# Side-chain requirements for a nanobody against a DUF306 domain

The target was a DUF306 domain-containing protein from Sphingobacteriaceae: MKAFRIIILSLLFFSGCRAFNESADQPELADVQWQLLAMNQKPADLGNKAFIRFNDKDRKIAGKAACNSIFADYELTGNKLSFADIGSTKMYCEGLMDQENQIITNLEKTRRFEIKYGLLYLYGSDDLLLTFKKVNTDK

The starting binder was a nanobody (VHH): QVQLQESGGGLVQAGGSLRLSCKASGISLSKYPVTWYRQAPGKERELVALIFPNGEAYTVDSVKGRFTISRDNVQNTVYLEMNNLKPEDTAVYYCNALDIGTGDDYWGQGTQVTVSS

A model of the two together, with the target as the first chain:
């Protein structure tokens, strides 16, 4: 007679079997300050004068585009990303307005993004438009 | 088939120098942004340096002035010249090439750098 052994898998994968929301564990886009490194694959050298932050609660960005503060709505599906209703304050900063216009134009053209270990790449249809680095802004 | 191969790692004393190489086959590195990352045990992988197709380069502040990224298009190789090495530079170093058309990227297997005091 064959002995039937029921192996009770006591590995309930207890707390470890919880469905982790891996997207929540990757809120890499939102709640991070992204400092501009490059426009159209040329270093921008703007330091803290150019950055954006994504707010995933209201799907808006806020930041600075060389001279002015900027804000926009964004839509996000997978790696598709677009900005709408891009607005700014209306200061004039001699020597910065061309760079500001380039940042805003590249945001308008954005269609995709990728995040790679502290780098954010924004793409248009066939080109790399903006590259940002993650920065710590808590202090 | 695309392959990236890092080499040039090893054991070195603090203050020493190494040059890492990332040699590619199946793609031309001159067409891609190429990045060096590093990962110490128990830590997240972090950016070290980046070079764009036009030759413009960026290095993170923690290694600025000590590390230099460069490209040799004839050898299809990207380098990381590492000088004045410190124990905190100990990590596995990875190269990455990003296909900006598709968003796909390619990784090497990594090369170990160990800096002893």
């Amino acid at each position: 007679m064959k002995a039937f052994r029921i192996i009770i898998l006591s590995l309930l994968f207890f707390s470890g079997c919880r469905a982790f929301n891996e997207s929540a564990d990757q809120p890499e886009l939102a709640d991070v300050q992204w400092q501009l490194l490059a426009m159209n694959q040329k270093p921008a050298d703007l330091g803290n004068k150019a950055f954006i932050r994504f707010n995933d609660k209201d799907r808006k960005i806020a930041g600075k585009a060389a001279c002015n503060s900027i804000f926009a709505d964004y839509e996000l599906t997978g790696n598709k990303l677009s900005f709408a209703d891009i607005g700014s304050t209306k200061m004039y900063c001699e020597g910065l307005m061309d760079q500001e216009n380039q940042i805003i134009t590249n945001l308008e053209k954005t269609r995709r993004f990728e995040i790679k270990y502290g780098l954010l790449y924004l793409y248009g249809s066939d080109d790399l438009l903006l590259t940002f680095k993650k920065v710590n802004t808590d202090k | 088939q695309v392959q990236l191969q890092e080499s040039g790692g090893g054991l070195v004393q603090a203050g020493g120098s190494l040059r890492l190489s990332c040699k590619a086959s199946g793609i031309s590195l001159s067409k891609y942004p190429v990045t060096w990352y590093r990962q110490a045990p128990g830590k997240e992988r972090e950016l070290v340096a980046l070079i764009f197709p036009n030759g413009e380069a960026y290095t993170v502040d923690s290694v600025k002035g000590r590390f230099t990224i460069s490209r040799d298009n004839v050898q299809n190789t990207v380098y990381l010249e590492m000088n004045n090495l410190k124990p905190e530079d100990t990590a596995v170093y990875y190269c990455n090439a990003l296909d900006i058309g598709t968003g796909d990227d390619y990784w090497g297997q990594g090369t170990q750098v160990t800096v002893s005091s």

The site comprised target strand residues, including L37, R112, K116, Y121 and Y123, and loop residues such as Q41, P43 and Y117. The binder's CDR2 lay around Q41, its CDR3 crossed the basic and aromatic strand residues, and its framework covered Y117 and L119. Numbering is sequential along each chain, not by an antibody scheme.

All structures and changes in binding here were computed, not measured. Each variant was built on and compared with the incumbent, the best design to that point.

## 1. F52T + I100F

Binder F52 in CDR2 rested against target A38, Q41, L128 and T131, while I100 in CDR3 met Y123 and hydrogen-bonded through its backbone to R112. The variant was predicted to bind less readily. It could not be placed reliably; threonine may have covered too little of the nonpolar patch, though the swaps were not separated.

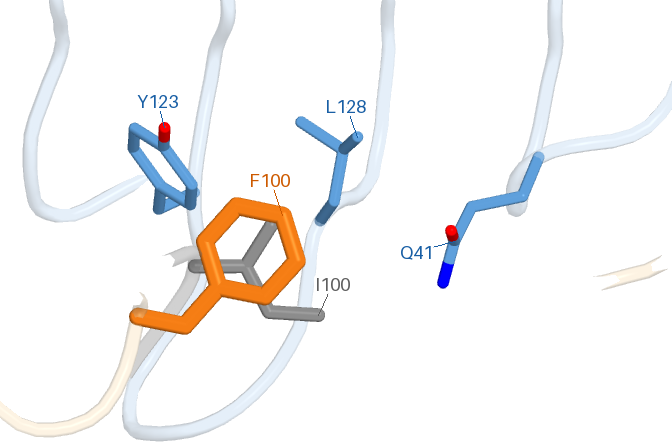
I100F laid onto the earlier pose near target Q41, Y123 and L128, with the old side chain gray, the new one orange and target residues blue. Dashes in these pictures mark polar contacts in a single prediction; the discussion ignores those that don't recur across predictions.

## 2. D105K

D105 in CDR3 formed a salt bridge with target K116. Predicted binding deteriorated. No dependable pose emerged, plausibly because lysine turned an attraction into a repulsion.

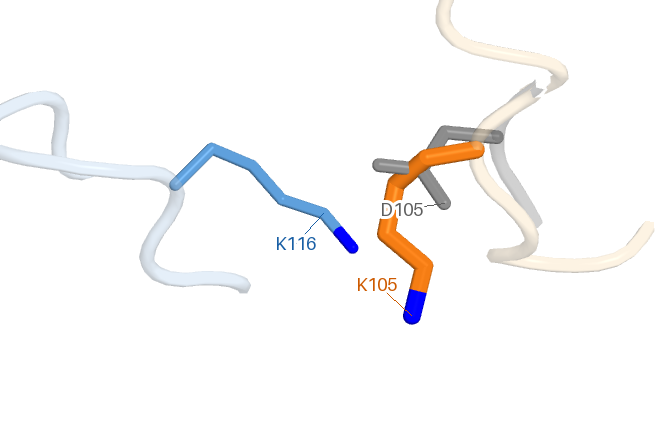
D105K laid onto the earlier pose beside target K116.

## 3. I100W + D105S

These swaps replaced the isoleucine against target Y123 and the aspartate paired with K116. With both included, the binder was expected to underperform the incumbent. Its placement was uncertain. Serine could not supply the salt bridge, and tryptophan may have been too bulky.

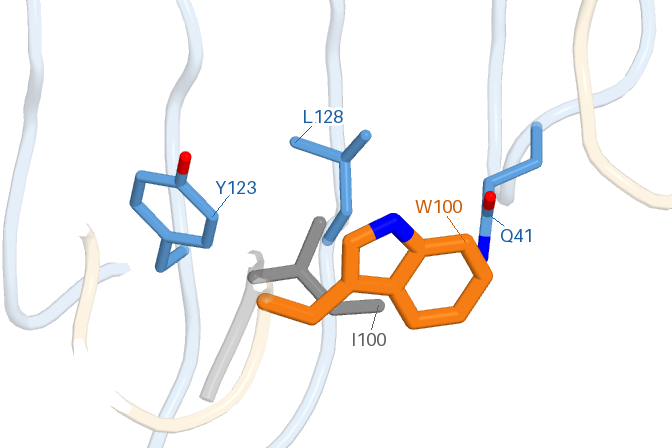
I100W laid onto the earlier pose near target Q41, Y123 and L128.

## 4. L98M + G103N

In CDR3, L98 lay against target Y121, and G103 grazed E114 and K116. Modelled binding dropped. Without a trustworthy pose, neither swap could be blamed, although methionine would change the fit at Y121 and asparagine would restrict the loop's backbone.

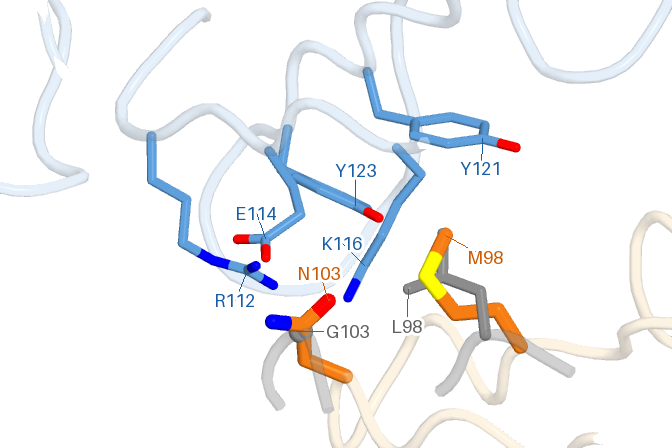
L98M and G103N with target R112, E114, K116, Y121 and Y123.

## 5. G103R

Here the glycine skirting target E114 and K116 was replaced alone. Predicted binding was probably indistinguishable from the incumbent's, and the swap was not kept. Arginine reached R112 and Y123 but brought like charges together, while binder N54 lost its hydrogen bond to the Q41 backbone. Gains and costs may have cancelled.

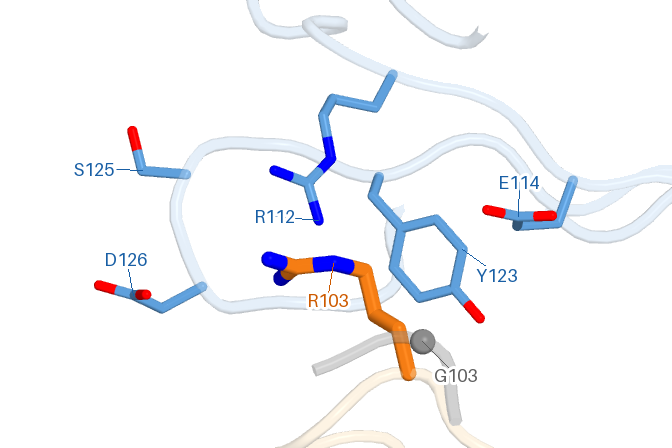
G103R with target R112, E114, Y123, S125 and D126.

## 6. E56N + A57T

In CDR2, E56 leaned on target P43, and A57 had no consistent partner. Predicted affinity increased greatly, and this variant became the incumbent.

N56 kept the P43 contact and added a hydrogen bond to the Q41 backbone, whereas T57 only brushed P43. Binder N54 gained a bond from its own backbone to Q41, F52 reached L37, and P33 met Y121. Asparagine's amide can donate a hydrogen bond where glutamate's carboxylate cannot, which may have seated CDR2 better, but threonine's share remained unknown.

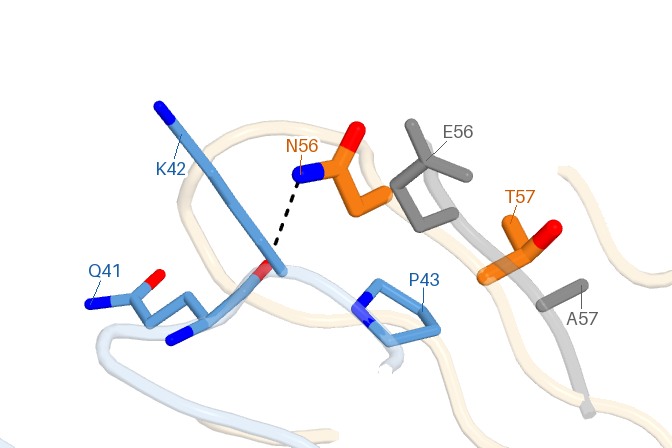
E56N and A57T with target Q41, K42 and P43.

## 7. F52G + L98N

Binder F52 now spanned target L37, A38, Q41, P43, L128 and T131, and L98 still met Y121. The variant was predicted to bind far less readily. It found no convincing position, probably because the swaps stripped nonpolar surface from both CDR2 and CDR3.

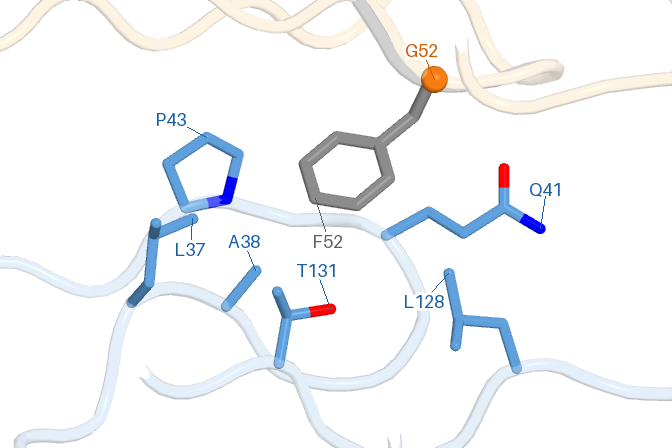
F52G laid onto the earlier pose near target L37, A38, Q41, P43, L128 and T131.

## 8. G101K + G103R

Both CDR3 glycines made only glancing contacts, G101 with target R112 and G103 with E114, K116 and Y123. Computed binding deteriorated sharply.

K101 hardly reached D126, and R103 again lay against R112 and Y123. Binder Y58 gained contact with K133, but I100 lost its backbone bond to R112. Since G103R alone had been neutral on the starting design, the lysine or the combined positive charge near R112 was the likelier cause.

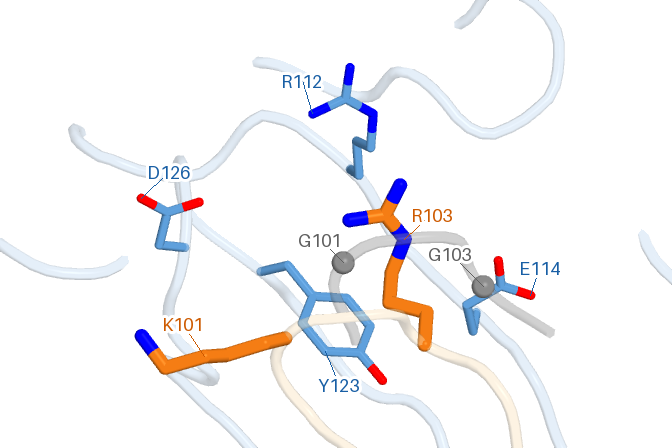
G101K and G103R with target R112, E114, Y123 and D126.

## 9. Y58F + I100F

Y58 in CDR2 touched target L37 and hydrogen-bonded to K133; I100 contacted Y123 and L128, with its backbone bonded to R112. The pair was expected to underperform the incumbent.

F58 lay against L37 and K133 but had no hydroxyl for the hydrogen bond. F100 retained R112 and Y123 while exchanging L128 for D127, a poorer partner for a nonpolar ring. Either change could have been responsible.

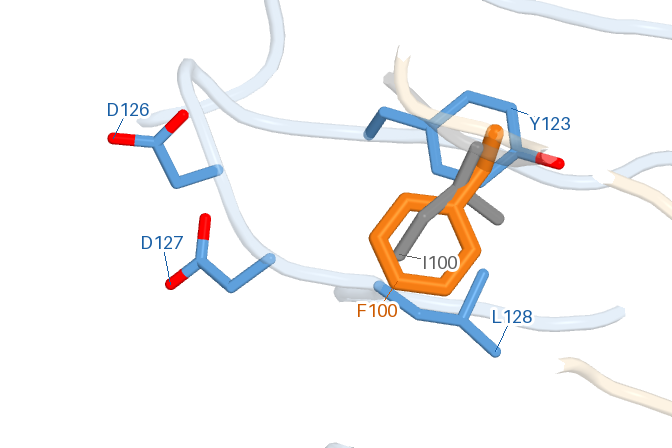
I100F with target Y123, D126, D127 and L128.

## 10. F52S + L98F

The swaps replaced the binder's ring over target L37 and A38 and its leucine at Y121. Modelled binding dropped steeply. No reliable complex was obtained. Serine presumably left the patch uncovered, and any benefit from phenylalanine at 98 was insufficient to compensate.

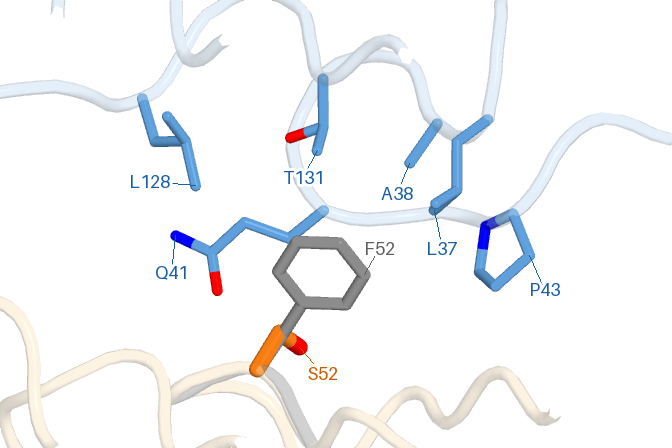
F52S laid onto the earlier pose near target L37, A38, Q41, P43, L128 and T131.

## 11. P33I

P33 in CDR1 sat against target Y121. The variant was predicted to bind more tightly and became the incumbent, retaining N56 and T57.

I33 kept the same partner, while its neighbours rearranged. Binder L98 gained K116, I100 gained Q41, and a backbone bond to R112 passed from I100 to T102; F52 lost L128 and T131. A branched side chain may have fitted the tyrosine better or freed the backbone, but these mixed changes did not establish the cause.

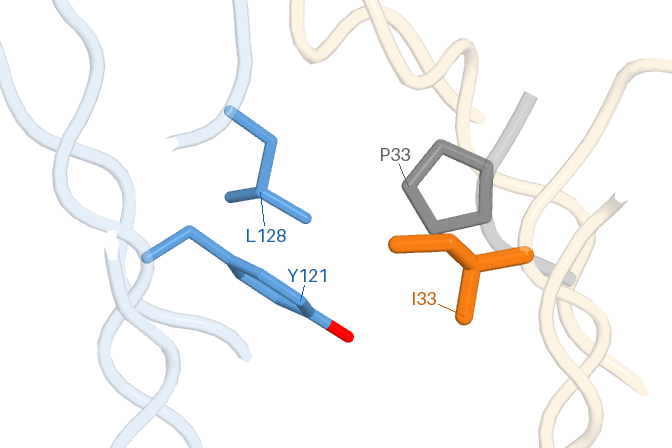
P33I with target Y121 and L128.

## 12. F52R + I100F

Binder F52 covered target L37, A38, Q41 and P43, and I100 touched Q41 and L128. Affinity was predicted to decrease greatly. The binding position was unresolved. Because F100 had been compatible with a pose in variant 9, suspicion fell on putting charged arginine over a largely nonpolar patch.

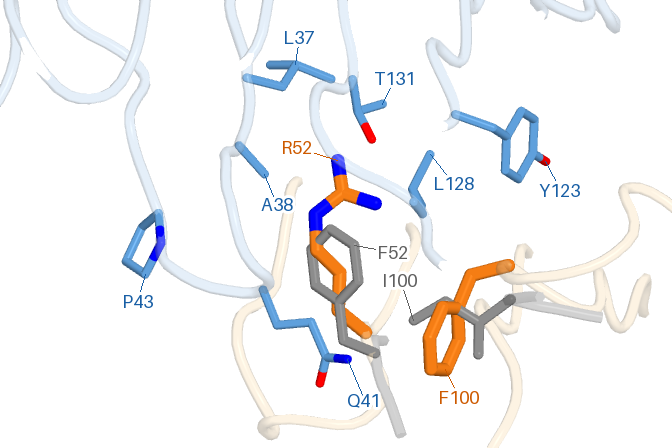
F52R and I100F with target L37, A38, Q41, P43, Y123, L128 and T131.

## 13. N54H

N54 in CDR2 nestled against target Q41, with hydrogen bonds involving the backbone of each. In the prediction, the variant bound far less readily.

H54 made only slight contact with Q41, and in CDR3 the L98 contact with K116 and the T102 bond to R112 disappeared. The larger ring probably could not reproduce the amide's geometry, unsettling the wider interface.

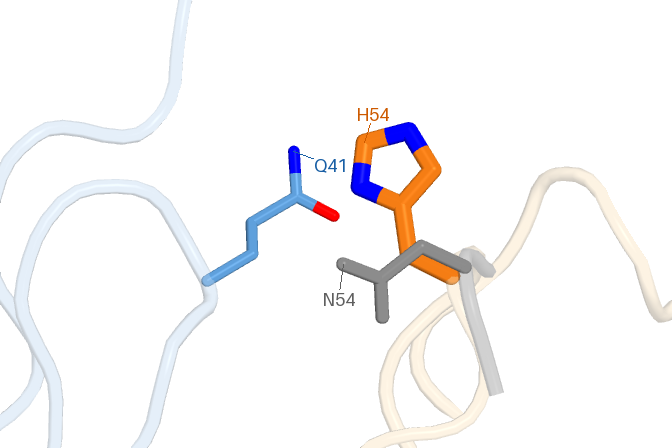
N54H beside target Q41.

## 14. N56V

Binder N56 hydrogen-bonded to the target's Q41 backbone and rested on P43. Predicted binding deteriorated severely.

Valine preserved the P43 contact but not the bond. Binder N54 lost its own backbone bond to Q41, I100 left Q41, and F52 exchanged P43 for T131. Both glutamate and valine had reached P43, so asparagine's advantage probably lay in its hydrogen bond.

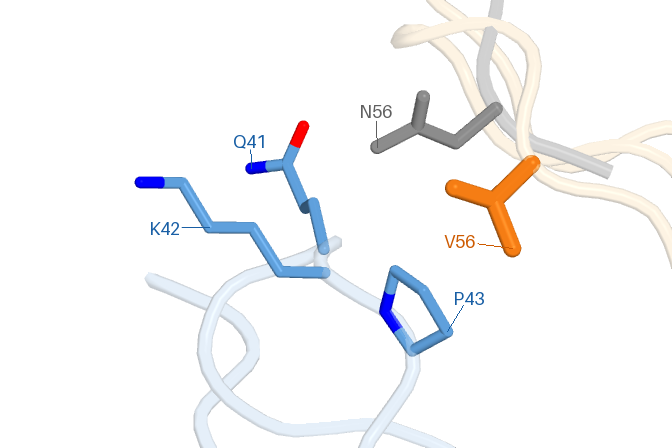
N56V with target Q41, K42 and P43.

## 15. P53Y + G103I

P53 in CDR2 abutted target Q41, and G103 lightly touched E114, K116 and Y123. With these swaps, the binder was expected to fall far short of the incumbent.

Y53 hydrogen-bonded to Q41, I103 contacted R112, E114 and Y123, and binder F52 and I100 regained L128 and Y123, respectively. However, N54 lost its close fit and its own backbone bond to Q41, and L98 left K116. The added contacts apparently did not repay that disruption, which could not be assigned to either swap.

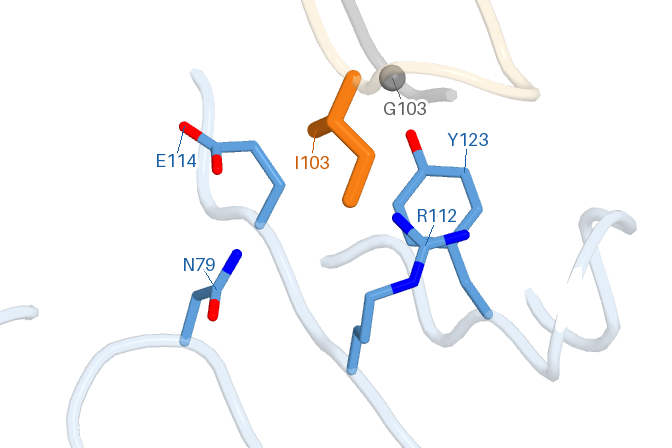
G103I with target N79, R112, E114 and Y123.

## The resulting design and what the target favored

The best design carried P33I + E56N + A57T and was predicted, with a confidently modelled interface, to bind far better than the start: QVQLQESGGGLVQAGGSLRLSCKASGISLSKYIVTWYRQAPGKERELVALIFPNGNTYTVDSVKGRFTISRDNVQNTVYLEMNNLKPEDTAVYYCNALDIGTGDDYWGQGTQVTVSS

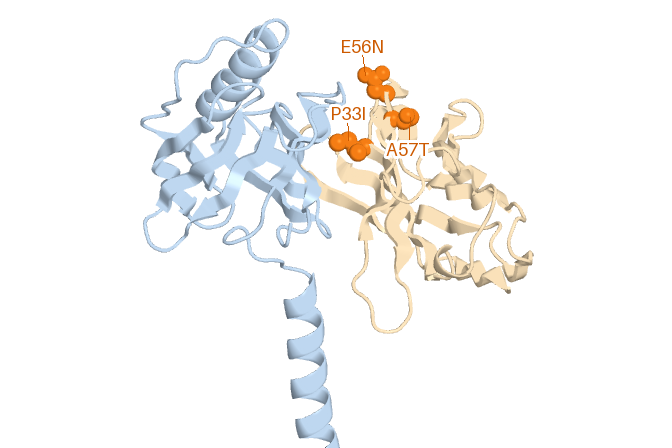
The final complex, with the target pale blue, the binder pale orange and side chains differing from the start shown as orange spheres.

The predictions favored small amides at binder positions 54 and 56, hydrogen-bonded to target Q41. Single swaps also supported isoleucine at 33 against Y121 and aspartate at 105 opposite K116.

Evidence from paired swaps was less direct, but favored keeping F52 over L37 and A38, P53 beside Q41, Y58 bonded to K133, and aliphatic L98 and I100. The CDR3 backbone at 101 and 102 bonded to R112. Framework Y37, R45, L47 and W107 together covered Y117 and L119 but were never varied.

The predictions argued against small or charged residues at 52, aromatics at 100, lysine at 105 and accumulating positive charge near R112. No replacement of G103 helped, and extra contacts gave no predicted benefit when they came at the expense of N54's hold on Q41.